# Antibody substitutions at a helical site on CHERP

A lysine on a helix of human calcium homeostasis endoplasmic reticulum protein (CHERP) stands out at this site, surrounded by aromatic and acidic side chains of the starting antibody Fv. All structures and outcomes described here are model predictions, and none has been checked by experiment.

Target: ETQLDMNEFDNLLQPIIDTCTKDAISAGKNWMFSNAKSPPHCELMAGHLRNRITADGAHFELRLHLIYLINDVLHHCQRKQARELLAALQKVVVPIYCTSFLAVEEDKQQKIARLLQLWEKNGYFDDSIIQQLQSPALGLG

Starting Fv: VH: EVQLVQSGAEVKKPGESLRISCKGSGYTFTSYYMHWVRQAPGQGLEWMGGINPSGGSTGYNQKFKGRVTISADKSISTAYLQWSSLKASDTAMYYCARDFWSGYEDYFDYWGQGTLVTVSS VL: AIQLTQSPSSLSASVGDRVTITCSATESVNYMHWYLQKPGQSPQLLIYDTSNRATGVPDRFSGSGSGTDFTLKISRVEAEDVGVYYCQQYDDYPLTFGQGTKVEIK

This is the structural model for those sequences.
Amino acid sequence: ETQLDMNEFDNLLQPIIDTCTKDAISAGKNWMFSNAKSPPHCELMAGHLRNRITADGAHFELRLHLIYLINDVLHHCQRKQARELLAALQKVVVPIYCTSFLAVEEDKQQKIARLLQLWEKNGYFDDSIIQQLQSPALGLG
Amino acid sequence: EVQLVQSGAEVKKPGESLRISCKGSGYTFTSYYMHWVRQAPGQGLEWMGGINPSGGSTGYNQKFKGRVTISADKSISTAYLQWSSLKASDTAMYYCARDFWSGYEDYFDYWGQGTLVTVSS
Amino acid sequence: AIQLTQSPSSLSASVGDRVTITCSATESVNYMHWYLQKPGQSPQLLIYDTSNRATGVPDRFSGSGSGTDFTLKISRVEAEDVGVYYCQQYDDYPLTFGQGTKVEIK
């Protein structure tokens, strides 16, 4: 059976949520790569991030900071050719982005949208996913 | 106002030790990485390494690893670059630079005035 | 390590000229930053994230590019633009700078 220490994961996520330092991001990313042992492991980690980010009442800083973690993981997946972890994140990015984007006003939306510009440029996602991210209300619909 | 003020110019002989400093003010010192950048006479910029002042963790360019030590004293908001044994090839201008973390990228937003180190017989 | 090669290595321009500096990377990079080191001064941030001007940088400076090829342009150069321009990547360690482009104004 696929198992991960989600308490350990949450302990690494909390400093990212609170302060979002480079060290905190790196520790979370390294943990995810160390535990990317199979497609089901990758899907559990990605699903956990989706659940935390899309939870009712999640604060914007939590959402933004965990999206910054996802951004760093996407970058390293591309450089390391970590296809399984990339695929797992591709499955959850639409609800993550669209929920976070729609929850805030224009100033905070621009912070999130800047990441979409980068994701588009780097080719992390196919055209179908990008179209959903570019039209957030439709992406949730 | 953010300022990075470095220690004064040094004239040394090969084999001597040296520590130069970079004091940060106008911001929370422990919230930003600090980097050291070398510029040999008439040459370009070369990254030497950096430090997270909060916990003291360091990263080095392999070219300089074992040749220099980067450290910080957060109680006085100061980063250091230190040699145990200087060589003539260490003659250069040395800059400290503050690392701005935007959430997904880093760049050096403030630089110190530089410390000229001359190592000659 | 990701190597950055700038072109040209030096140039001489008249006030009002258009100046173009290129930076080629040995690997694809997401973020290219540009610094200006005026004579006798420390480097200063000019452009971050490929195309964003740092605070106080005039709009005659622009940056562009993606992948391995990046460009810094000065639309109409002024006497104060003299110095050495450096591109820099922070995509992967070790951090690297281009070798520099010396701009002289005449």
């Amino acid at each position: 059976e696929t198992q991960l220490d989600m308490n350990e994961f949450d302990n690494l996520l909390q400093p990212i949520i609170d302060t979002c330092t480079k060290d905190a991001i790196s520790a979370g990313k390294n943990w995810m790569f160390s535990n990317a042992k199979s497609p089901p492991h990758c899907e559990l980690m990605a699903g956990h991030l989706r659940n935390r980010i899309t939870a009712d009442g999640a604060h914007f800083e939590l959402r933004l900071h965990l999206i910054y973690l996802i951004n760093d993981v996407l970058h390293h997946c591309q450089r390391k050719q970590a296809r399984e972890l990339l695929a797992a994140l591709q499955k959850v990015v639409v609800p993550i982005y669209c929920t976070s984007f729609l929850a805030v006003e224009e100033d905070k939306q621009q912070k999130i949208a800047r990441l979409l510009q980068l994701w588009e440029k780097n080719g992390y996602f196919d055209d179908s996913i990008i179209q959903q991210l570019q039209s957030p209300a439709l992406g949730l619909g | 106002e953010v300022q990075l003020v470095q220690s004064g110019a040094e004239v040394k002989k090969p084999g001597e030790s040296l520590r130069i400093s970079c004091k940060g003010s106008g911001y929370t010192f422990t919230s930003y990485y600090m980097h050291w950048v070398r510029q040999a006479p008439g040459q370009g910029l070369e990254w030497m390494g950096g430090i997270n002042p909060s916990g003291g963790s360091t990263g080095y360019n392999q070219k300089f690893k074992g040749r220099v030590t980067i450290s910080a004293d957060k109680s006085i908001s100061t980063a250091y670059l230190q040699w145990s044994s200087l060589k003539a090839s260490d003659t250069a201008m040395y800059y400290c630079a503050r690392d701005f973390w935007s959430g997904y990228e880093d760049y050096f937003d403030y630089w110190g005035q530089g410390t000229l180190v001359t190592v000659s017989s | 390590a990701i190597q950055l090669t700038q072109s040209p290595s030096s140039l001489s321009a008249s006030v009002g000229d258009r100046v173009t500096i290129t930076c080629s990377a040995t690997e694809s990079v997401n973020y290219m930053h540009w610094y200006l080191q005026k004579p006798g001064q420390s480097p200063q941030l000019l452009i971050y994230d490929t195309s964003n001007r740092a605070t106080g940088v005039p709009d005659r400076f622009s940056g562009s590019g993606s992948g391995t090829d990046f460009t810094l342009k000065i639309s109409r150069v002024e006497a104060e633009d003299v110095g050495v321009y450096y591109c820099q990547q922070y995509d992967d360690y070790p951090l690297t700078f281009g070798q520099g482009t010396k701009v002289e104004i005449k």

Numbering is sequential along each chain. Each design is built from and compared with the template, the best design so far.

## The pocket around target K22

Design 1, bearing heavy-chain D106Y + light-chain T50A + light-chain Y90W, is predicted to bind far more strongly than the starting Fv and becomes the template. The central lysine, target K22, loses its salt bridge to heavy-chain D106 and its hydrogen bond to light-chain Y90, and the new rings only graze the target. Meanwhile, light-chain A50 settles against target K121, and heavy-chain E105 pairs with target R114. These gains may outweigh the losses, but no single substitution can be credited.

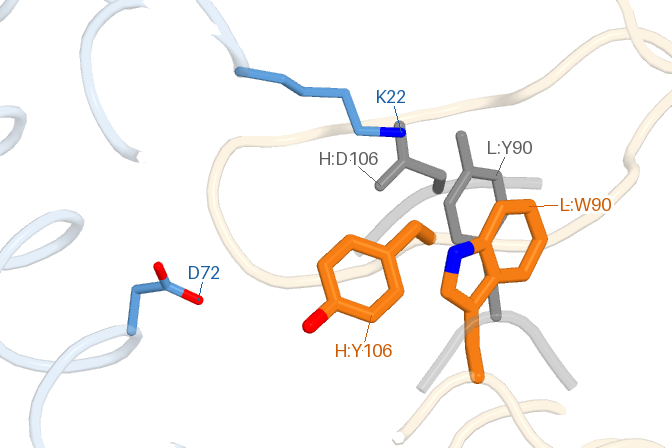
Heavy-chain D106Y + light-chain Y90W near target K22 and D72, with old side chains gray, new ones orange and target residues blue. Each close-up shows one of several predicted models, with close polar atoms joined by dashes; the text counts only contacts that most of the models share.

In design 2, the heavy-chain W101S + Y104S + Y106E variant, modelled binding is far weaker than in the template. Heavy-chain W101 normally covers target C20, T21, K22 and I25, while heavy-chain Y104 lies against target Y68, R114, L115 and L118. The variant cannot be placed reliably, so its contacts are unknown. Replacing large rings with serines plausibly removes too much buried surface, and the template stays.

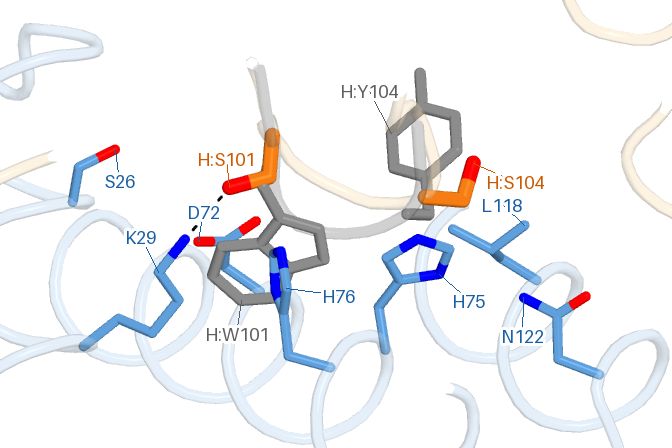
Heavy-chain W101S + Y104S, with the old binder overlaid on the new pose, near target K29, D72, H75 and L118.

After heavy-chain M34I + Y106E and light-chain M32L + N52D, predicted binding improves, making design 3 the template. Heavy-chain E106 restores a salt bridge to target K22, and light-chain D52 forms one with target R114. The other two positions make no lasting target contact. Charge pairing may explain the gain, and the result suggests that the serines, rather than the glutamate, are the problem in design 2.

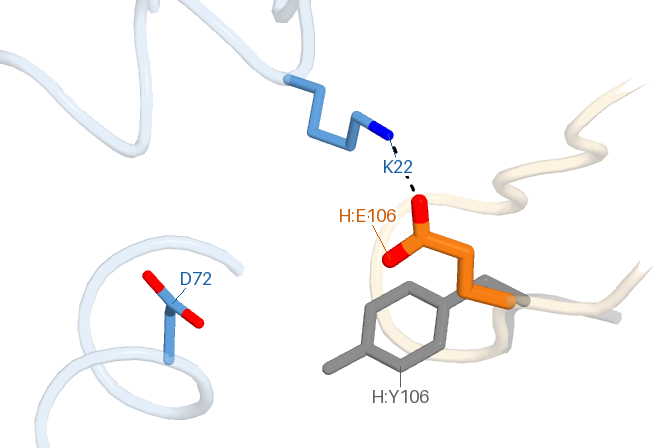
Heavy-chain Y106E with target K22 and D72.

## The light-chain edge near target R114

Bearing light-chain H33D + D52N, design 4 is expected to bind with roughly unchanged strength and is not carried forward. The neutral asparagine gives up the salt bridge to target R114, while light-chain position 33 remains out of contact. A new salt bridge between light-chain D49 and target K121 may compensate.

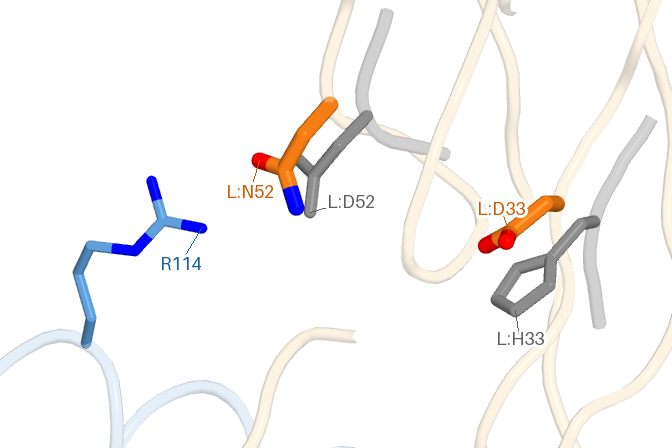
Light-chain H33D + D52N with target R114.

In design 5, with heavy-chain G50I and light-chain H33Y + D52N, computed binding is about as strong as in the template, which is retained. Heavy-chain I50 just reaches target K22, and light-chain Y33 makes no persistent contact. The bridge from light-chain position 52 to target R114 again disappears, suggesting that it is dispensable.

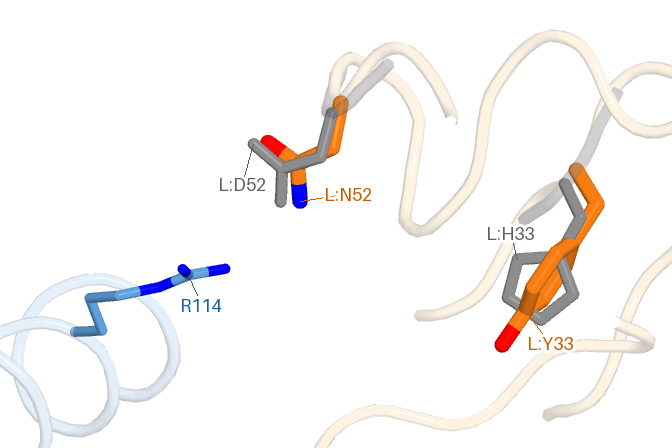
Light-chain H33Y + D52N with target R114.

## The central contacts of CDR-L1 and CDR-H3

Predicted binding deteriorates after light-chain N30Y + Y31S, and design 6 is set aside. Light-chain N30 hydrogen-bonds to target H75, Q78 and Y124. Of these partners, tyrosine keeps only Q78, although it adds a bond to the target N122 backbone. Light-chain S31 loses the contacts that the ring makes with target H75 and L118. The disrupted polar network, the missing ring or both could be responsible.

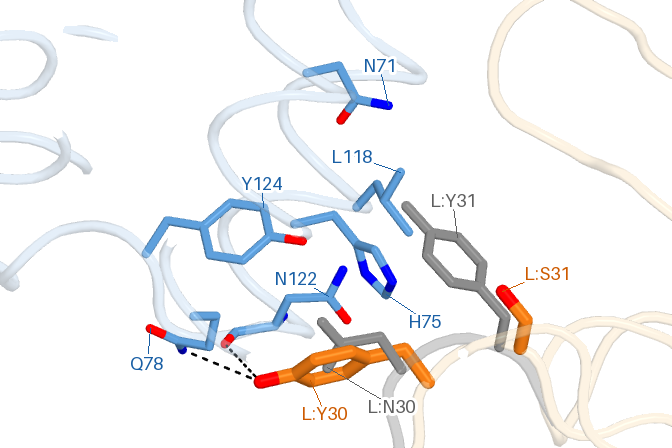
Light-chain N30Y + Y31S with target H75, Q78, L118, N122 and Y124.

Bearing heavy-chain W101Q + G103Y and light-chain E27W + D49Q, design 7 is predicted to bind far less strongly and is dropped. Heavy-chain Q101 touches target T21 and makes a backbone hydrogen bond with K22, but lacks the tryptophan's broad coverage. Light-chain W27 rests against target R79 without the former salt bridge, and heavy-chain E105 loses its bridge to target R114. There are gains too: heavy-chain Y103 reaches target I25, Y68, N71 and D72, and light-chain Q49 hydrogen-bonds to target R114. New contacts thus do not guarantee a better design. The loss of heavy-chain W101, shared with design 2, is a likely contributor, though neither design isolates it.

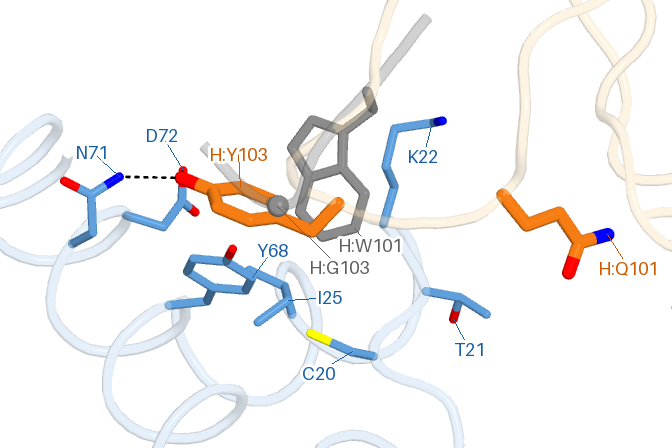
Heavy-chain W101Q + G103Y with target C20, T21, K22, I25, Y68, N71 and D72.

In design 8, with heavy-chain D99E and light-chain H33Y + D52N, modelled binding is about as strong as in the template, which stays. The longer heavy-chain E99 preserves the salt bridge to target K22 and lies against the lysine, while heavy-chain E106 loses its close packing there. Either acid appears to suit heavy-chain position 99.

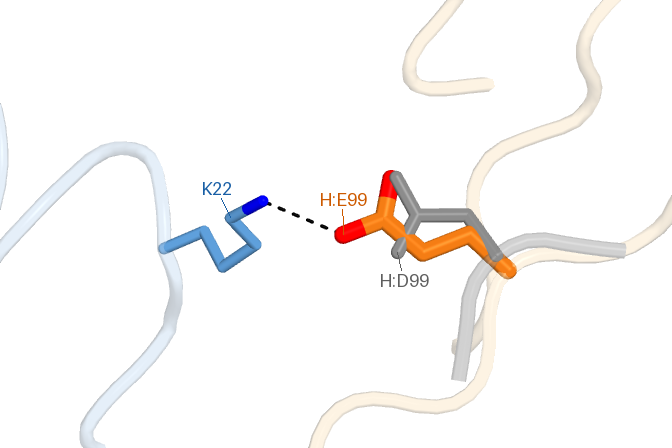
Heavy-chain D99E with target K22.

## The rim near target K111, N122 and R79

After heavy-chain G59R + S102E and light-chain S28Q + H33Y + D52N, predicted binding improves slightly, and design 9 becomes the template. Where serine only brushes target Y68, heavy-chain E102 rests against it, hydrogen-bonds to it and forms a salt bridge with target K111. Light-chain Q28 trades a glancing contact with target R79 for a hydrogen bond to the N122 backbone. The other substituted residues make little or no target contact. The longer reach of glutamate and glutamine may account for the small gain.

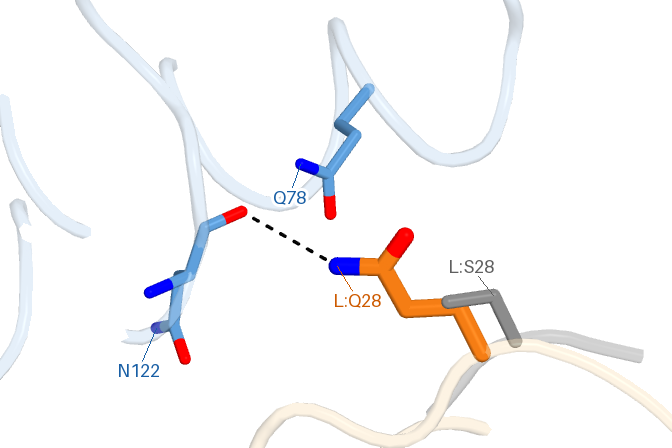
Light-chain S28Q with target Q78 and N122.

Bearing light-chain Q28Y, design 10 binds with about the same predicted strength and is not adopted. The tyrosine exchanges the bond to target N122 for packing and backbone hydrogen bonds at Q78 and R79. Light-chain D92 simultaneously loses its salt bridge to target R79, so gains and losses may cancel.

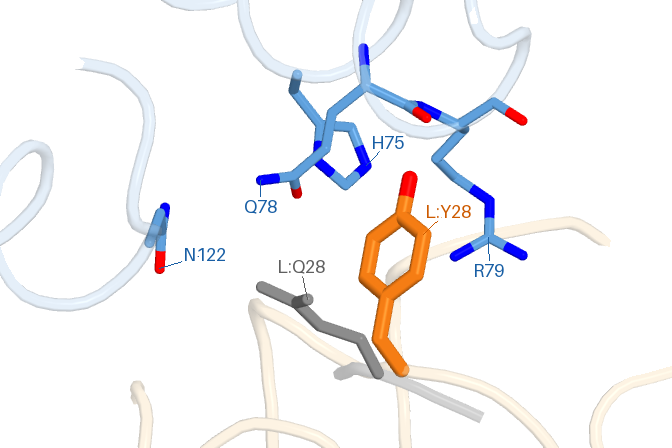
Light-chain Q28Y with target H75, Q78, R79 and N122.

In design 11, the light-chain D91S variant, computed binding roughly matches that of the template, which is kept. Serine preserves the backbone hydrogen bond to target H75 but loses the packing against H75 and R79 and the salt bridge to R79. Light-chain E27 and D92 also pair with that arginine, which may make this acid redundant.

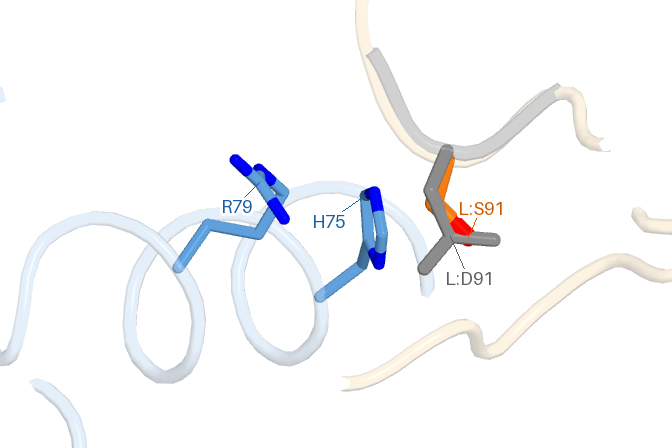
Light-chain D91S with target H75 and R79.

## CDR-H2 and the flanking loop positions

Expected binding remains comparable after heavy-chain R59G + F100Y, so design 12 does not replace the template. Neither position engages the target steadily before or after. This suggests that heavy-chain R59 contributes little to the gain in design 9.

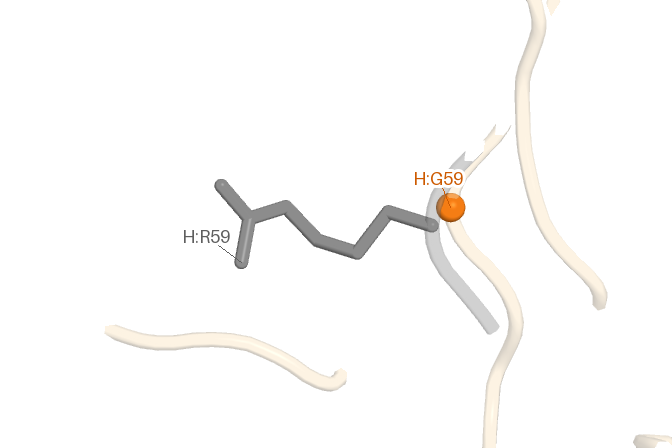
Heavy-chain R59G, with no target residue near enough to be drawn.

Bearing light-chain Q28R, design 13 is predicted to bind with essentially unchanged strength, and the template stands. Arginine keeps the hydrogen bond to the target N122 backbone and adds others to target Q78 and the K121 backbone. The added contacts bring no evident benefit, perhaps because they only replace bonds to water.

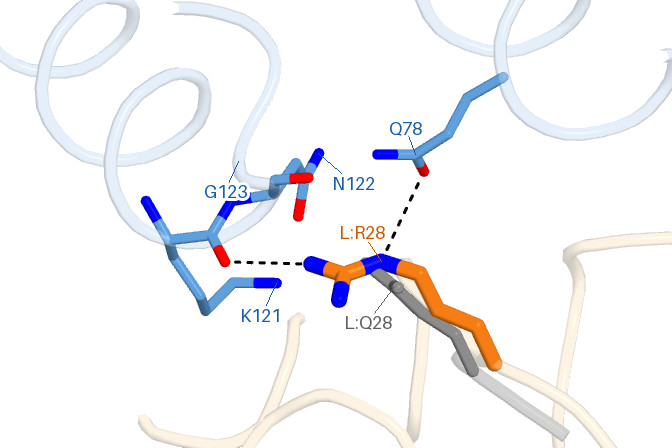
Light-chain Q28R with target Q78, K121, N122 and G123.

In design 14, the heavy-chain S57T + R59G + E105D variant, modelled binding is about as strong as in the template, and the substitutions are not kept. The shorter heavy-chain D105 still pairs with target R114, suggesting that charge matters more than length here. Heavy-chain T57, like serine, only skims target D23, and heavy-chain position 59 stays out of contact.

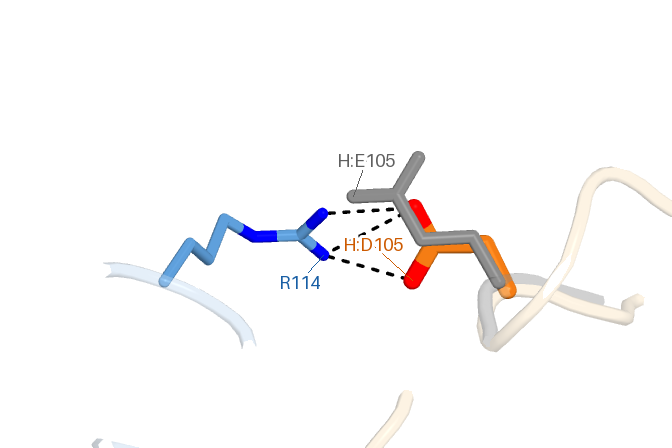
Heavy-chain E105D with target R114.

## The whole interface

Design 9 is the best overall, with a confidently modelled interface and far stronger predicted binding than the starting Fv. It carries heavy-chain M34I + G59R + S102E + D106E and light-chain S28Q + M32L + H33Y + T50A + Y90W.

Final Fv: VH: EVQLVQSGAEVKKPGESLRISCKGSGYTFTSYYIHWVRQAPGQGLEWMGGINPSGGSTRYNQKFKGRVTISADKSISTAYLQWSSLKASDTAMYYCARDFWEGYEEYFDYWGQGTLVTVSS VL: AIQLTQSPSSLSASVGDRVTITCSATEQVNYLYWYLQKPGQSPQLLIYDASNRATGVPDRFSGSGSGTDFTLKISRVEAEDVGVYYCQQWDDYPLTFGQGTKVEIK

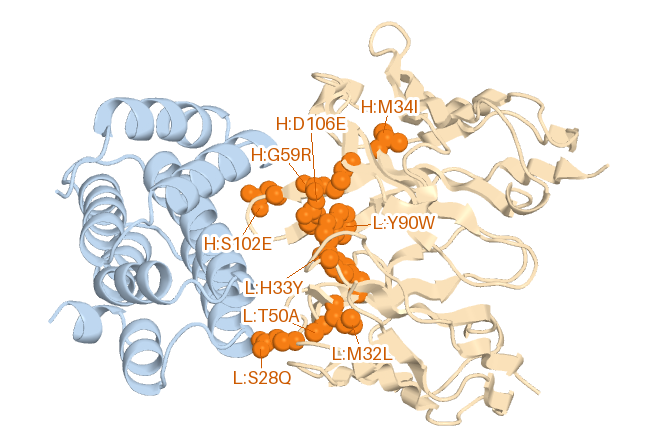
The final complex, with the target pale blue, the binder pale orange and side chains that differ from the start as orange spheres.

The predictions favor an aromatic core bordered by acids that meet the target's basic residues. Heavy-chain W101 covers target C20 to K22 and I25, heavy-chain Y104 lies among target Y68, L115 and L118, and light-chain N30 and Y31 supply a small polar side chain and a ring around target H75. Acids suit heavy-chain positions 99 and 106 opposite target K22, 102 opposite K111 and 105 opposite R114. Light-chain acids surround target R79, and heavy-chain Y33 and N52 hydrogen-bond to target D23. Light-chain A50 and W90 belong to the largest predicted gain, although their separate roles are unresolved.

Light-chain positions 28, 33, 52 and 91 appear tolerant of the alternatives tried. The changes to avoid are those seen together with weaker predicted binding: replacing the core rings with smaller polar residues, or adding bulky rings at the expense of existing hydrogen bonds and salt bridges, as at light-chain positions 30 and 27. Each was tried only in combination, so its individual cost remains an inference.